The starting design is a 75-residue helical minibinder that lays its first and third helices against a largely helical face of its target, a YgjP-like metallopeptidase domain-containing protein from Bacteria candidate phyla. All structures here are predictions, and every effect on binding is computed from them rather than measured.

Target sequence: MKRQTERFFCTYASVYQKTVVCQKTGIIICVTQSLFIRLLKFRRKSPKDYLRCKEAARDLVLTRLNYFNSFYSFTWNRIAIKNTTRRWGSCSKKRNLNFCYKVVLLDPGLADYIIVHELCHLGQFNHSAKYWELVARAIPDYKKQRLQLKAMSISRRYS

Starting design: MKGMLKLAYEMLEDFIDYLIRKSDNKKYRRKIRKLKKKLKRYYKDKSLSIEEKLLLFEQIFDEIDQAREEEAKAA

Predicted starting complex, target first:
Amino acid sequence: MKRQTERFFCTYASVYQKTVVCQKTGIIICVTQSLFIRLLKFRRKSPKDYLRCKEAARDLVLTRLNYFNSFYSFTWNRIAIKNTTRRWGSCSKKRNLNFCYKVVLLDPGLADYIIVHELCHLGQFNHSAKYWELVARAIPDYKKQRLQLKAMSISRRYS
Amino acid sequence: MKGMLKLAYEMLEDFIDYLIRKSDNKKYRRKIRKLKKKLKRYYKDKSLSIEEKLLLFEQIFDEIDQAREEEAKAA
Repeated sequence: MKRQTERFFCTYASVYQKTVVCQKTGIIICVTQSLFIRLLKFRRKSPKDYLRCKEAARDLVLTRLNYFNSFYSFTWNRIAIKNTTRRWGSCSKKRNLNFCYKVVLLDPGLADYIIVHELCHLGQFNHSAKYWELVARAIPDYKKQRLQLKAMSISRRYS
Repeated sequence: MKGMLKLAYEMLEDFIDYLIRKSDNKKYRRKIRKLKKKLKRYYKDKSLSIEEKLLLFEQIFDEIDQAREEEAKAA
């Protein structure tokens, strides 16, 4: 059952129906992430990568934040896309959410985990048991992505 | 969603340019150049929605892949 649900997350019909508010948005995200994954090994690194990816990363982050926030009804101050090698994301006490532009080039499950990780800090600042209960509400299998992300360097996969 | 469309276009364009530079096969390069023109035409077509453009981009990628496999077999 979990694998069928994960497969349907990447299919147009499954993702599309679950995001209800705009069918077009679900198709756009699913198709573009599929294309990015297929094209990633052919992409040449460029000093302009941040500028080229920034708008797409913002589109992805805003769309997925709004989708996942249906589970929580949090509010945030502002969202920024950063050119950084330190963190995939952060949430300040002032409710400013920051994300590395490279999230748009990640596998959909990892990108969603990073987005939910920062979103849930709007409800629980520390990584307490309550915090992980919030994360599990949106991503019940979050431990898989957490482990996978620990194995990664933010810049490593693009060298 | 215009950002995602633009990035998809630019990544496909980069891929196509790479393939043209890599190959000495005149017939193959001509076929790939035609696909580049088709990609640009779809991207600039104001009658197409963002999702329609992206589905056409996916079809162009599949056509590129098929051409790559055919060129590899001829070598």

On the binder's first helix, Met4, Leu7, Met11, Leu12 and Phe15 cover a mostly nonpolar strip of the target that includes Ile29, Phe36, Leu39, Phe42 and Ala56. The binder's N-terminal backbone hydrogen-bonds to target Asp59, and its Glu10 and Asp14 pair with target Arg52. From the third helix, Leu54 rests on target Ile28, Val31 and Thr32, and Phe61 on target Arg38 and Leu39. Binder Glu51 forms a salt bridge with target Lys24, as do Glu58 and Asp62 with target Arg38.

The first variant, p.Gln59Glu/p.Asp65Gly, is predicted to strengthen binding and becomes the best design so far. Neither of these third-helix positions holds a steady contact with the target before or after. Elsewhere, binder Met4 picks up target Phe36 and binder Tyr18 reaches target Phe42, while binder Asp62 loses its salt bridge to Arg38. The effect may be indirect, and it cannot be assigned to either substitution.

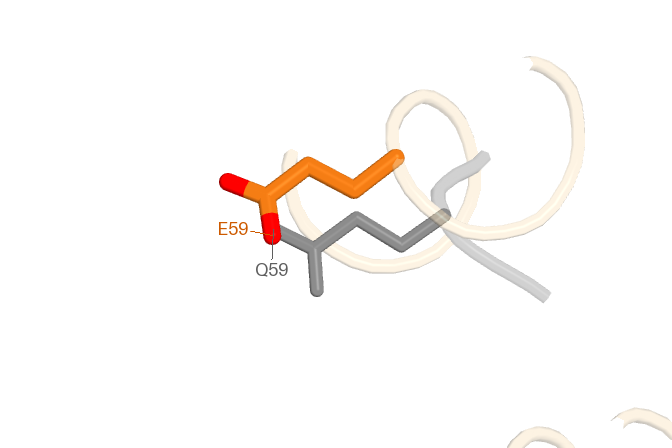
The site of p.Gln59Glu, with the old side chain gray and the new one orange; target residues, blue in these close-ups, are too distant to be drawn here. Throughout, dashed lines are the polar contacts of just the one model drawn; the description keeps to bonds found in a majority of the models.

With p.Glu51Ile/p.Leu54Gln, predicted binding weakens sharply, and the pair is dropped. The model no longer places the binder reliably, so only the old contacts can guide us. Isoleucine cannot keep Glu51's salt bridge to target Lys24, and glutamine brings a polar amide to where Leu54 lay against target Ile28, Val31 and Thr32. Either could be costly.

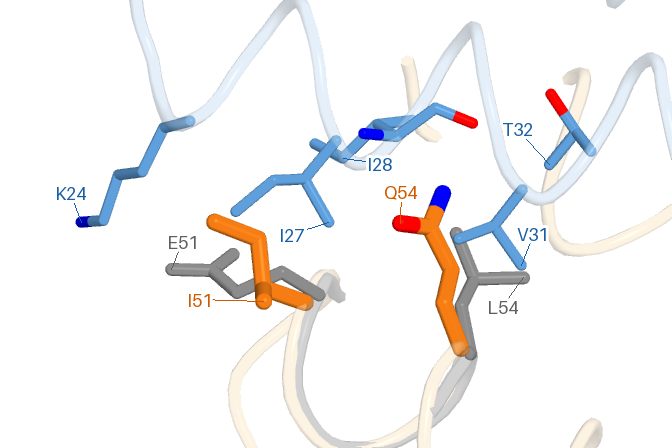
p.Glu51Ile/p.Leu54Gln laid onto the earlier pose, with target Lys24, Ile27, Ile28, Val31 and Thr32.

The substitution p.Arg21Lys leaves predicted binding essentially unchanged and is not kept. Arg21, on the first helix, sits near the like charge of target Arg44, whereas lysine makes no lasting contact. That proximity apparently costs little.

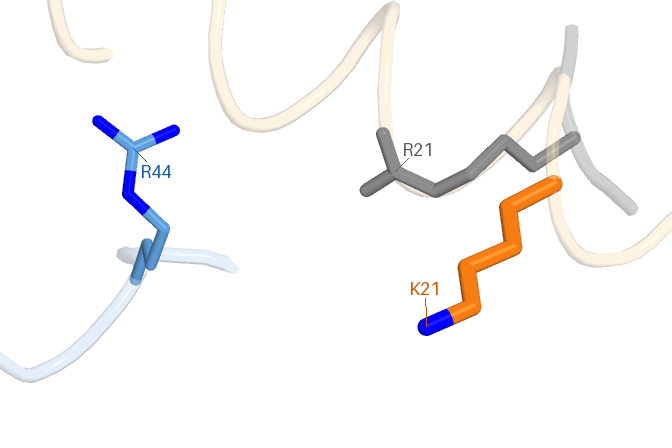
p.Arg21Lys beside target Arg44.

On its own, p.Leu54Tyr is predicted to weaken binding greatly, so leucine stays. No dependable pose emerges. The site formed by target Ile28, Val31 and Thr32 probably suits a compact aliphatic side chain better than a long, rigid ring with a polar tip.

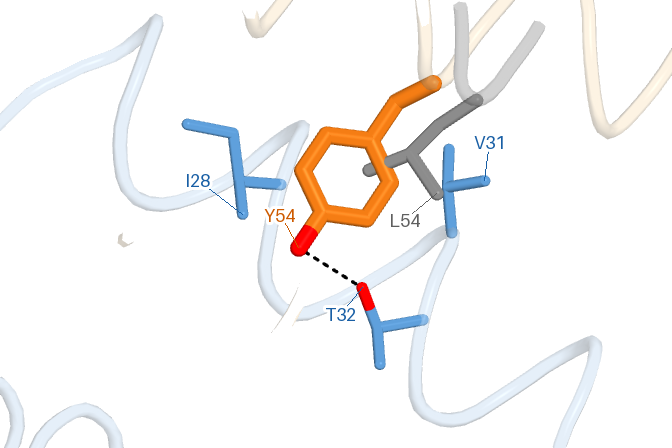
p.Leu54Tyr among target Ile28, Val31 and Thr32.

Next, p.Phe61His is predicted to strengthen binding, and it joins the best design so far. Phenylalanine lay against target Arg38 and Leu39; histidine lies against Leu35 and Arg38 and hydrogen-bonds to the arginine. A ring that also offers a polar partner seems well matched to this partly charged site. The interface adjusts more widely too. Binder Leu12 gains target Leu35, binder Leu48 meets target Met1, and binder Glu59 hydrogen-bonds to target Gln4, while the binder's Met1 and Ile50 give up some packing, including that on target Ile28.

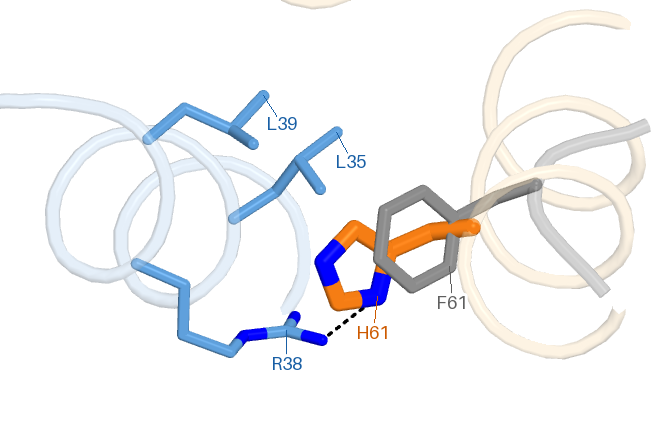
p.Phe61His with target Leu35, Arg38 and Leu39.

For p.Glu10Asp/p.Leu54Arg, the prediction is much weaker binding, and neither substitution is retained. The binder's placement becomes uncertain. Aspartate shortens the side chain that reached target Arg52, and arginine puts a charge where Leu54 touched target Ile28. The tyrosine result makes position 54 the likelier culprit, though this variant cannot separate the two.

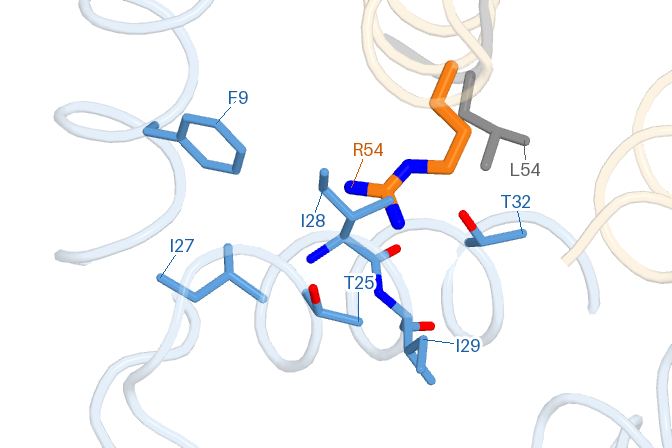
p.Leu54Arg laid onto the earlier pose, with target Phe9, Thr25, Ile27, Ile28, Ile29 and Thr32.

The pair p.His61Tyr/p.Asp62Phe is predicted to strengthen binding and is carried forward as the best design so far. Tyrosine gives up histidine's hydrogen bond but covers target Leu39 as well as Leu35 and Arg38. Asp62 had no steady partner, whereas phenylalanine settles against target Phe8 and Tyr12. Extra nonpolar and aromatic packing is a plausible explanation, although how the gain divides between the two positions is unknown.

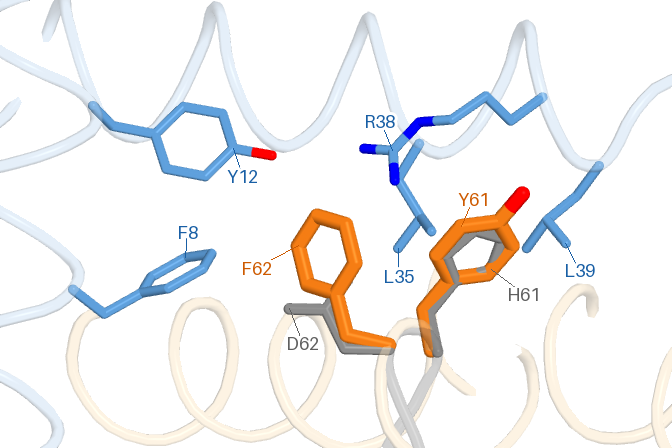
p.His61Tyr/p.Asp62Phe with target Phe8, Tyr12, Leu35, Arg38 and Leu39.

The variant p.Met1His/p.Met11Tyr is predicted to weaken binding and is set aside. At the binder's N-terminus, histidine still touches target Ile29, but a hydrogen bond to target Thr63 replaces the backbone bond to Asp59. Tyr11 keeps methionine's contacts with target Phe36 and Leu39 and adds Arg43 and Leu105. Binder Leu7 also gains target Arg52, while binder Ala8 loses Phe36. Touching more residues need not mean fitting better: the ring may crowd the first helix, or the lost backbone bond may matter.

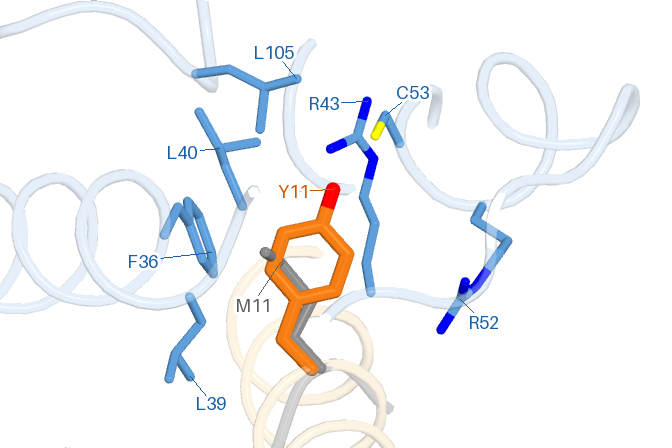
p.Met11Tyr with target Phe36, Leu39, Leu40, Arg43, Arg52, Cys53 and Leu105.

Predicted binding hardly moves with p.Asp14Tyr, and aspartate is retained. Asp14 forms salt bridges with target Arg44 and Arg52, hydrogen-bonds to the Arg44 backbone and touches Arg43. Tyrosine keeps only the Arg43 contact, and binder Glu10 loses its bridge to Arg52 as well. The contacts do not explain so small an effect; perhaps these charge pairs gain little over being solvated, or the ring compensates.

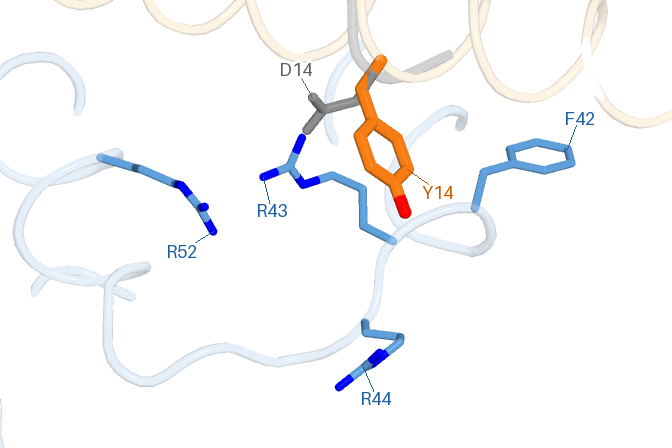
p.Asp14Tyr near target Phe42, Arg43, Arg44 and Arg52.

Combining p.Leu7Ile/p.Glu59Asp is predicted to weaken binding severely, so both are discarded. The model cannot settle on a pose. Leu7 fitted against target Phe36, Cys53 and Ala56, and isoleucine, though just as nonpolar, branches closer to the backbone and may not fill the same space. Aspartate shortens binder Glu59, which lay along target Gln4 and Phe8. Either change could be responsible.

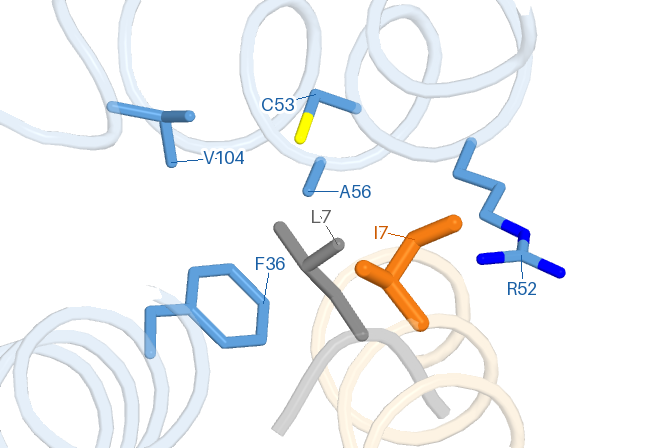
p.Leu7Ile with target Phe36, Arg52, Cys53, Ala56 and Val104.

A large predicted weakening follows p.Tyr18Asp/p.Glu58Phe, which is not adopted. Tyr18 lay against target Phe42, which aspartate only grazes. Glu58 touched target Phe8, Tyr12 and Val31, hydrogen-bonding to Tyr12 and forming a salt bridge with Arg38. Phenylalanine contacts Val31 and Leu35 but can make neither polar interaction. Each substitution removes a sensible chemical match, so both may contribute.

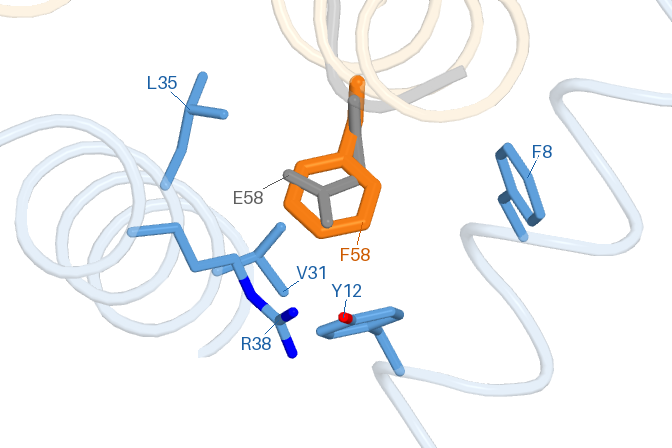
p.Glu58Phe with target Phe8, Tyr12, Val31, Leu35 and Arg38.

The single substitution p.Met4Ile is predicted to weaken binding, and methionine stays. Isoleucine preserves the contacts with target Ile29, Thr32, Ala56 and Asp59, including the backbone hydrogen bond, but falls short of Phe36. This pocket seems to reward the reach and flexibility of an unbranched chain.

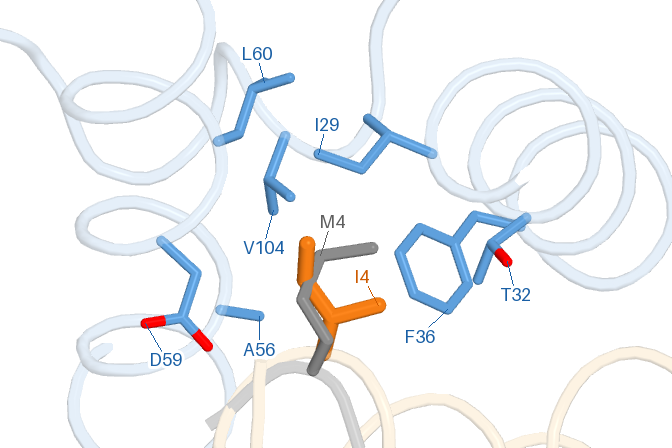
p.Met4Ile among target Ile29, Thr32, Phe36, Ala56, Asp59, Leu60 and Val104.

Binding is predicted to weaken markedly with p.Leu7Glu/p.Asp14Gln, and the best design so far stands. There is no trustworthy pose to inspect. Glutamate would put a carboxylate into the nonpolar site made by target Phe36, Cys53 and Ala56, while glutamine removes the charge that paired with target Arg44 and Arg52. Since position 14 tolerated tyrosine, suspicion falls mainly on position 7.

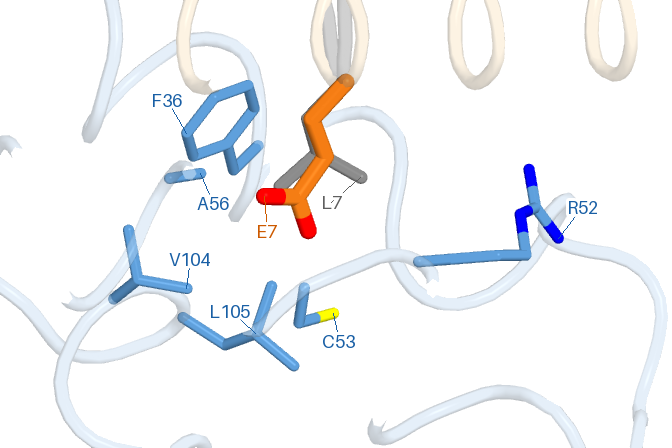
p.Leu7Glu laid onto the earlier pose, with target Phe36, Arg52, Cys53, Ala56, Val104 and Leu105.

The substitution p.Glu59Ser makes no appreciable difference to predicted binding and is not taken up. Serine loses glutamate's contacts with target Gln4 and Phe8, which therefore seem dispensable. That suggests, without proving it, that isoleucine at position 7 did the damage in p.Leu7Ile/p.Glu59Asp.

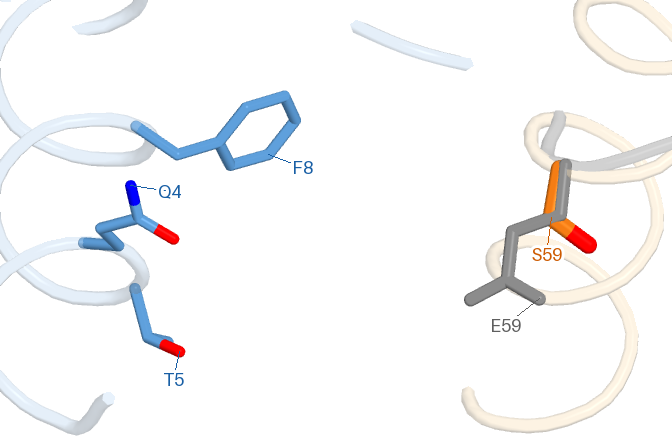
p.Glu59Ser near target Gln4, Thr5 and Phe8.

With p.Tyr61Arg, binding is predicted to weaken substantially, so tyrosine remains. Arginine still touches target Leu35 and Arg38, but it loses Leu39 and brings its positive charge close to that of Arg38. Repulsion and poorer packing are the likely causes, consistent with the site accepting the uncharged rings of phenylalanine, histidine and tyrosine.

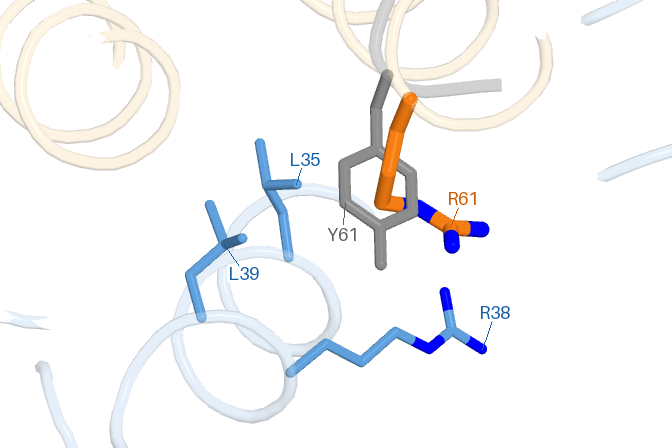
p.Tyr61Arg with target Leu35, Arg38 and Leu39.

The double substitution p.Met11Tyr/p.Leu12Trp is predicted to weaken binding drastically and is left behind. The binder has no well-defined placement. Met11 lay on target Phe36 and Leu39, and Leu12 on target Leu35 and Leu39, so two large rings probably overfill this stretch. Tyr11 was compatible with a pose earlier, which points toward tryptophan or the combination.

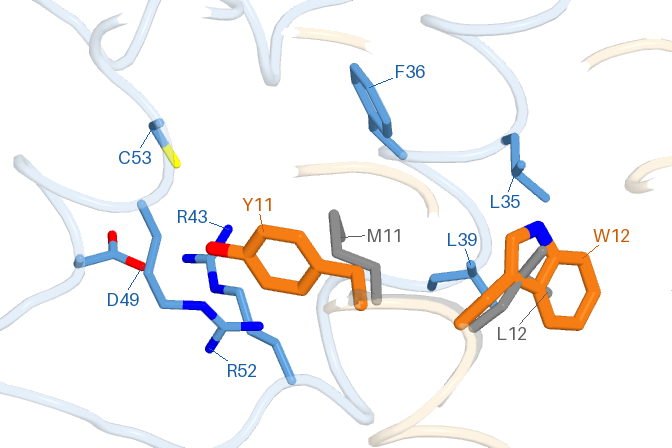
p.Met11Tyr/p.Leu12Trp laid onto the earlier pose, with target Leu35, Phe36, Leu39, Arg43, Asp49, Arg52 and Cys53.

For p.Leu54Trp/p.Leu56Ile, the model predicts far weaker binding, and the pair is not kept. The binder shifts, with Trp54 meeting target Tyr12 and Phe36 instead of Ile28, and Ile56 losing leucine's contact with target Met1. Binder Leu7 gains target Arg52, but the binder's own Met1 loses target Ile29 and its backbone bond to Asp59, and Met4 leaves target Thr32. The bulky indole may force the displacement, though position 56 could share the blame.

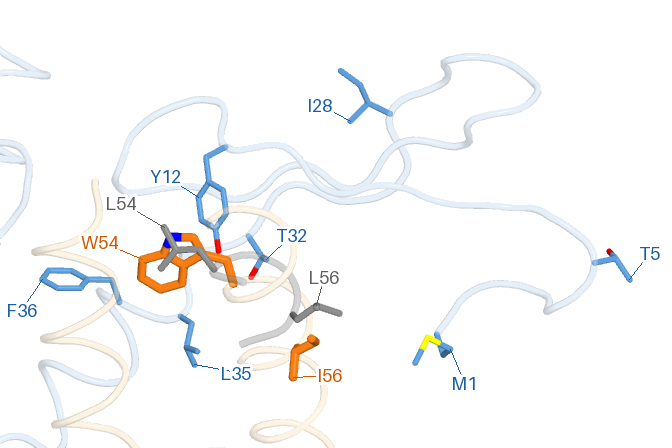
p.Leu54Trp/p.Leu56Ile with target Met1, Thr5, Tyr12, Ile28, Thr32, Leu35 and Phe36.

The best design overall is the one reached with p.His61Tyr/p.Asp62Phe. Relative to the start it carries p.Gln59Glu/p.Phe61Tyr/p.Asp62Phe/p.Asp65Gly, and it is predicted to bind far more strongly, with a confidently modelled interface.

Final design: MKGMLKLAYEMLEDFIDYLIRKSDNKKYRRKIRKLKKKLKRYYKDKSLSIEEKLLLFEEIYFEIGQAREEEAKAA

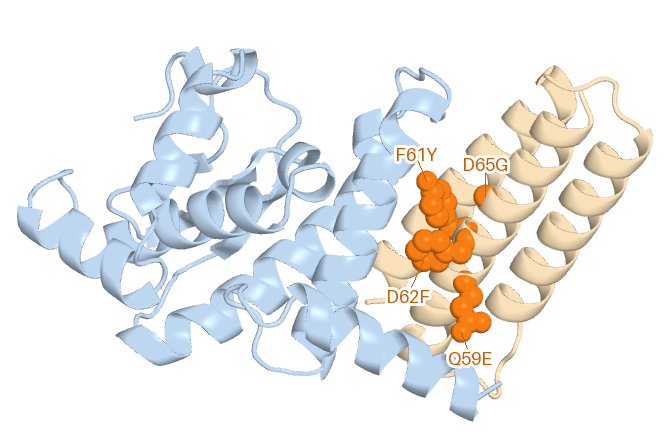
The final complex, with the target pale blue, the binder pale orange and the side chains that differ from the start as orange spheres.

For this target, the predictions favor a closely fitted aliphatic core. That means methionine at binder position 4, reaching target Phe36, and leucine at 54, beside target Ile28; single substitutions support both. Paired substitutions suggest also keeping Leu7, Met11 and Leu12 along target Leu35, Phe36, Leu39 and Ala56. Large rings or charges in this core are best avoided, as is isoleucine at 4 and probably at 7.

Around the core, the predictions favor an uncharged ring at binder position 61, where arginine faces an unwelcome like charge in target Arg38. The best modelled combination is Tyr61 with Phe62, the latter against target Phe8 and Tyr12. Binder Phe15 and Tyr18 on target Phe42, binder Glu58 between target Tyr12 and Arg38, and the N-terminal backbone bonds to target Asp59 look worth preserving, though none was tested alone. Binder positions 14, 21 and 59 each accept a substitution with little predicted effect and appear to offer the most freedom.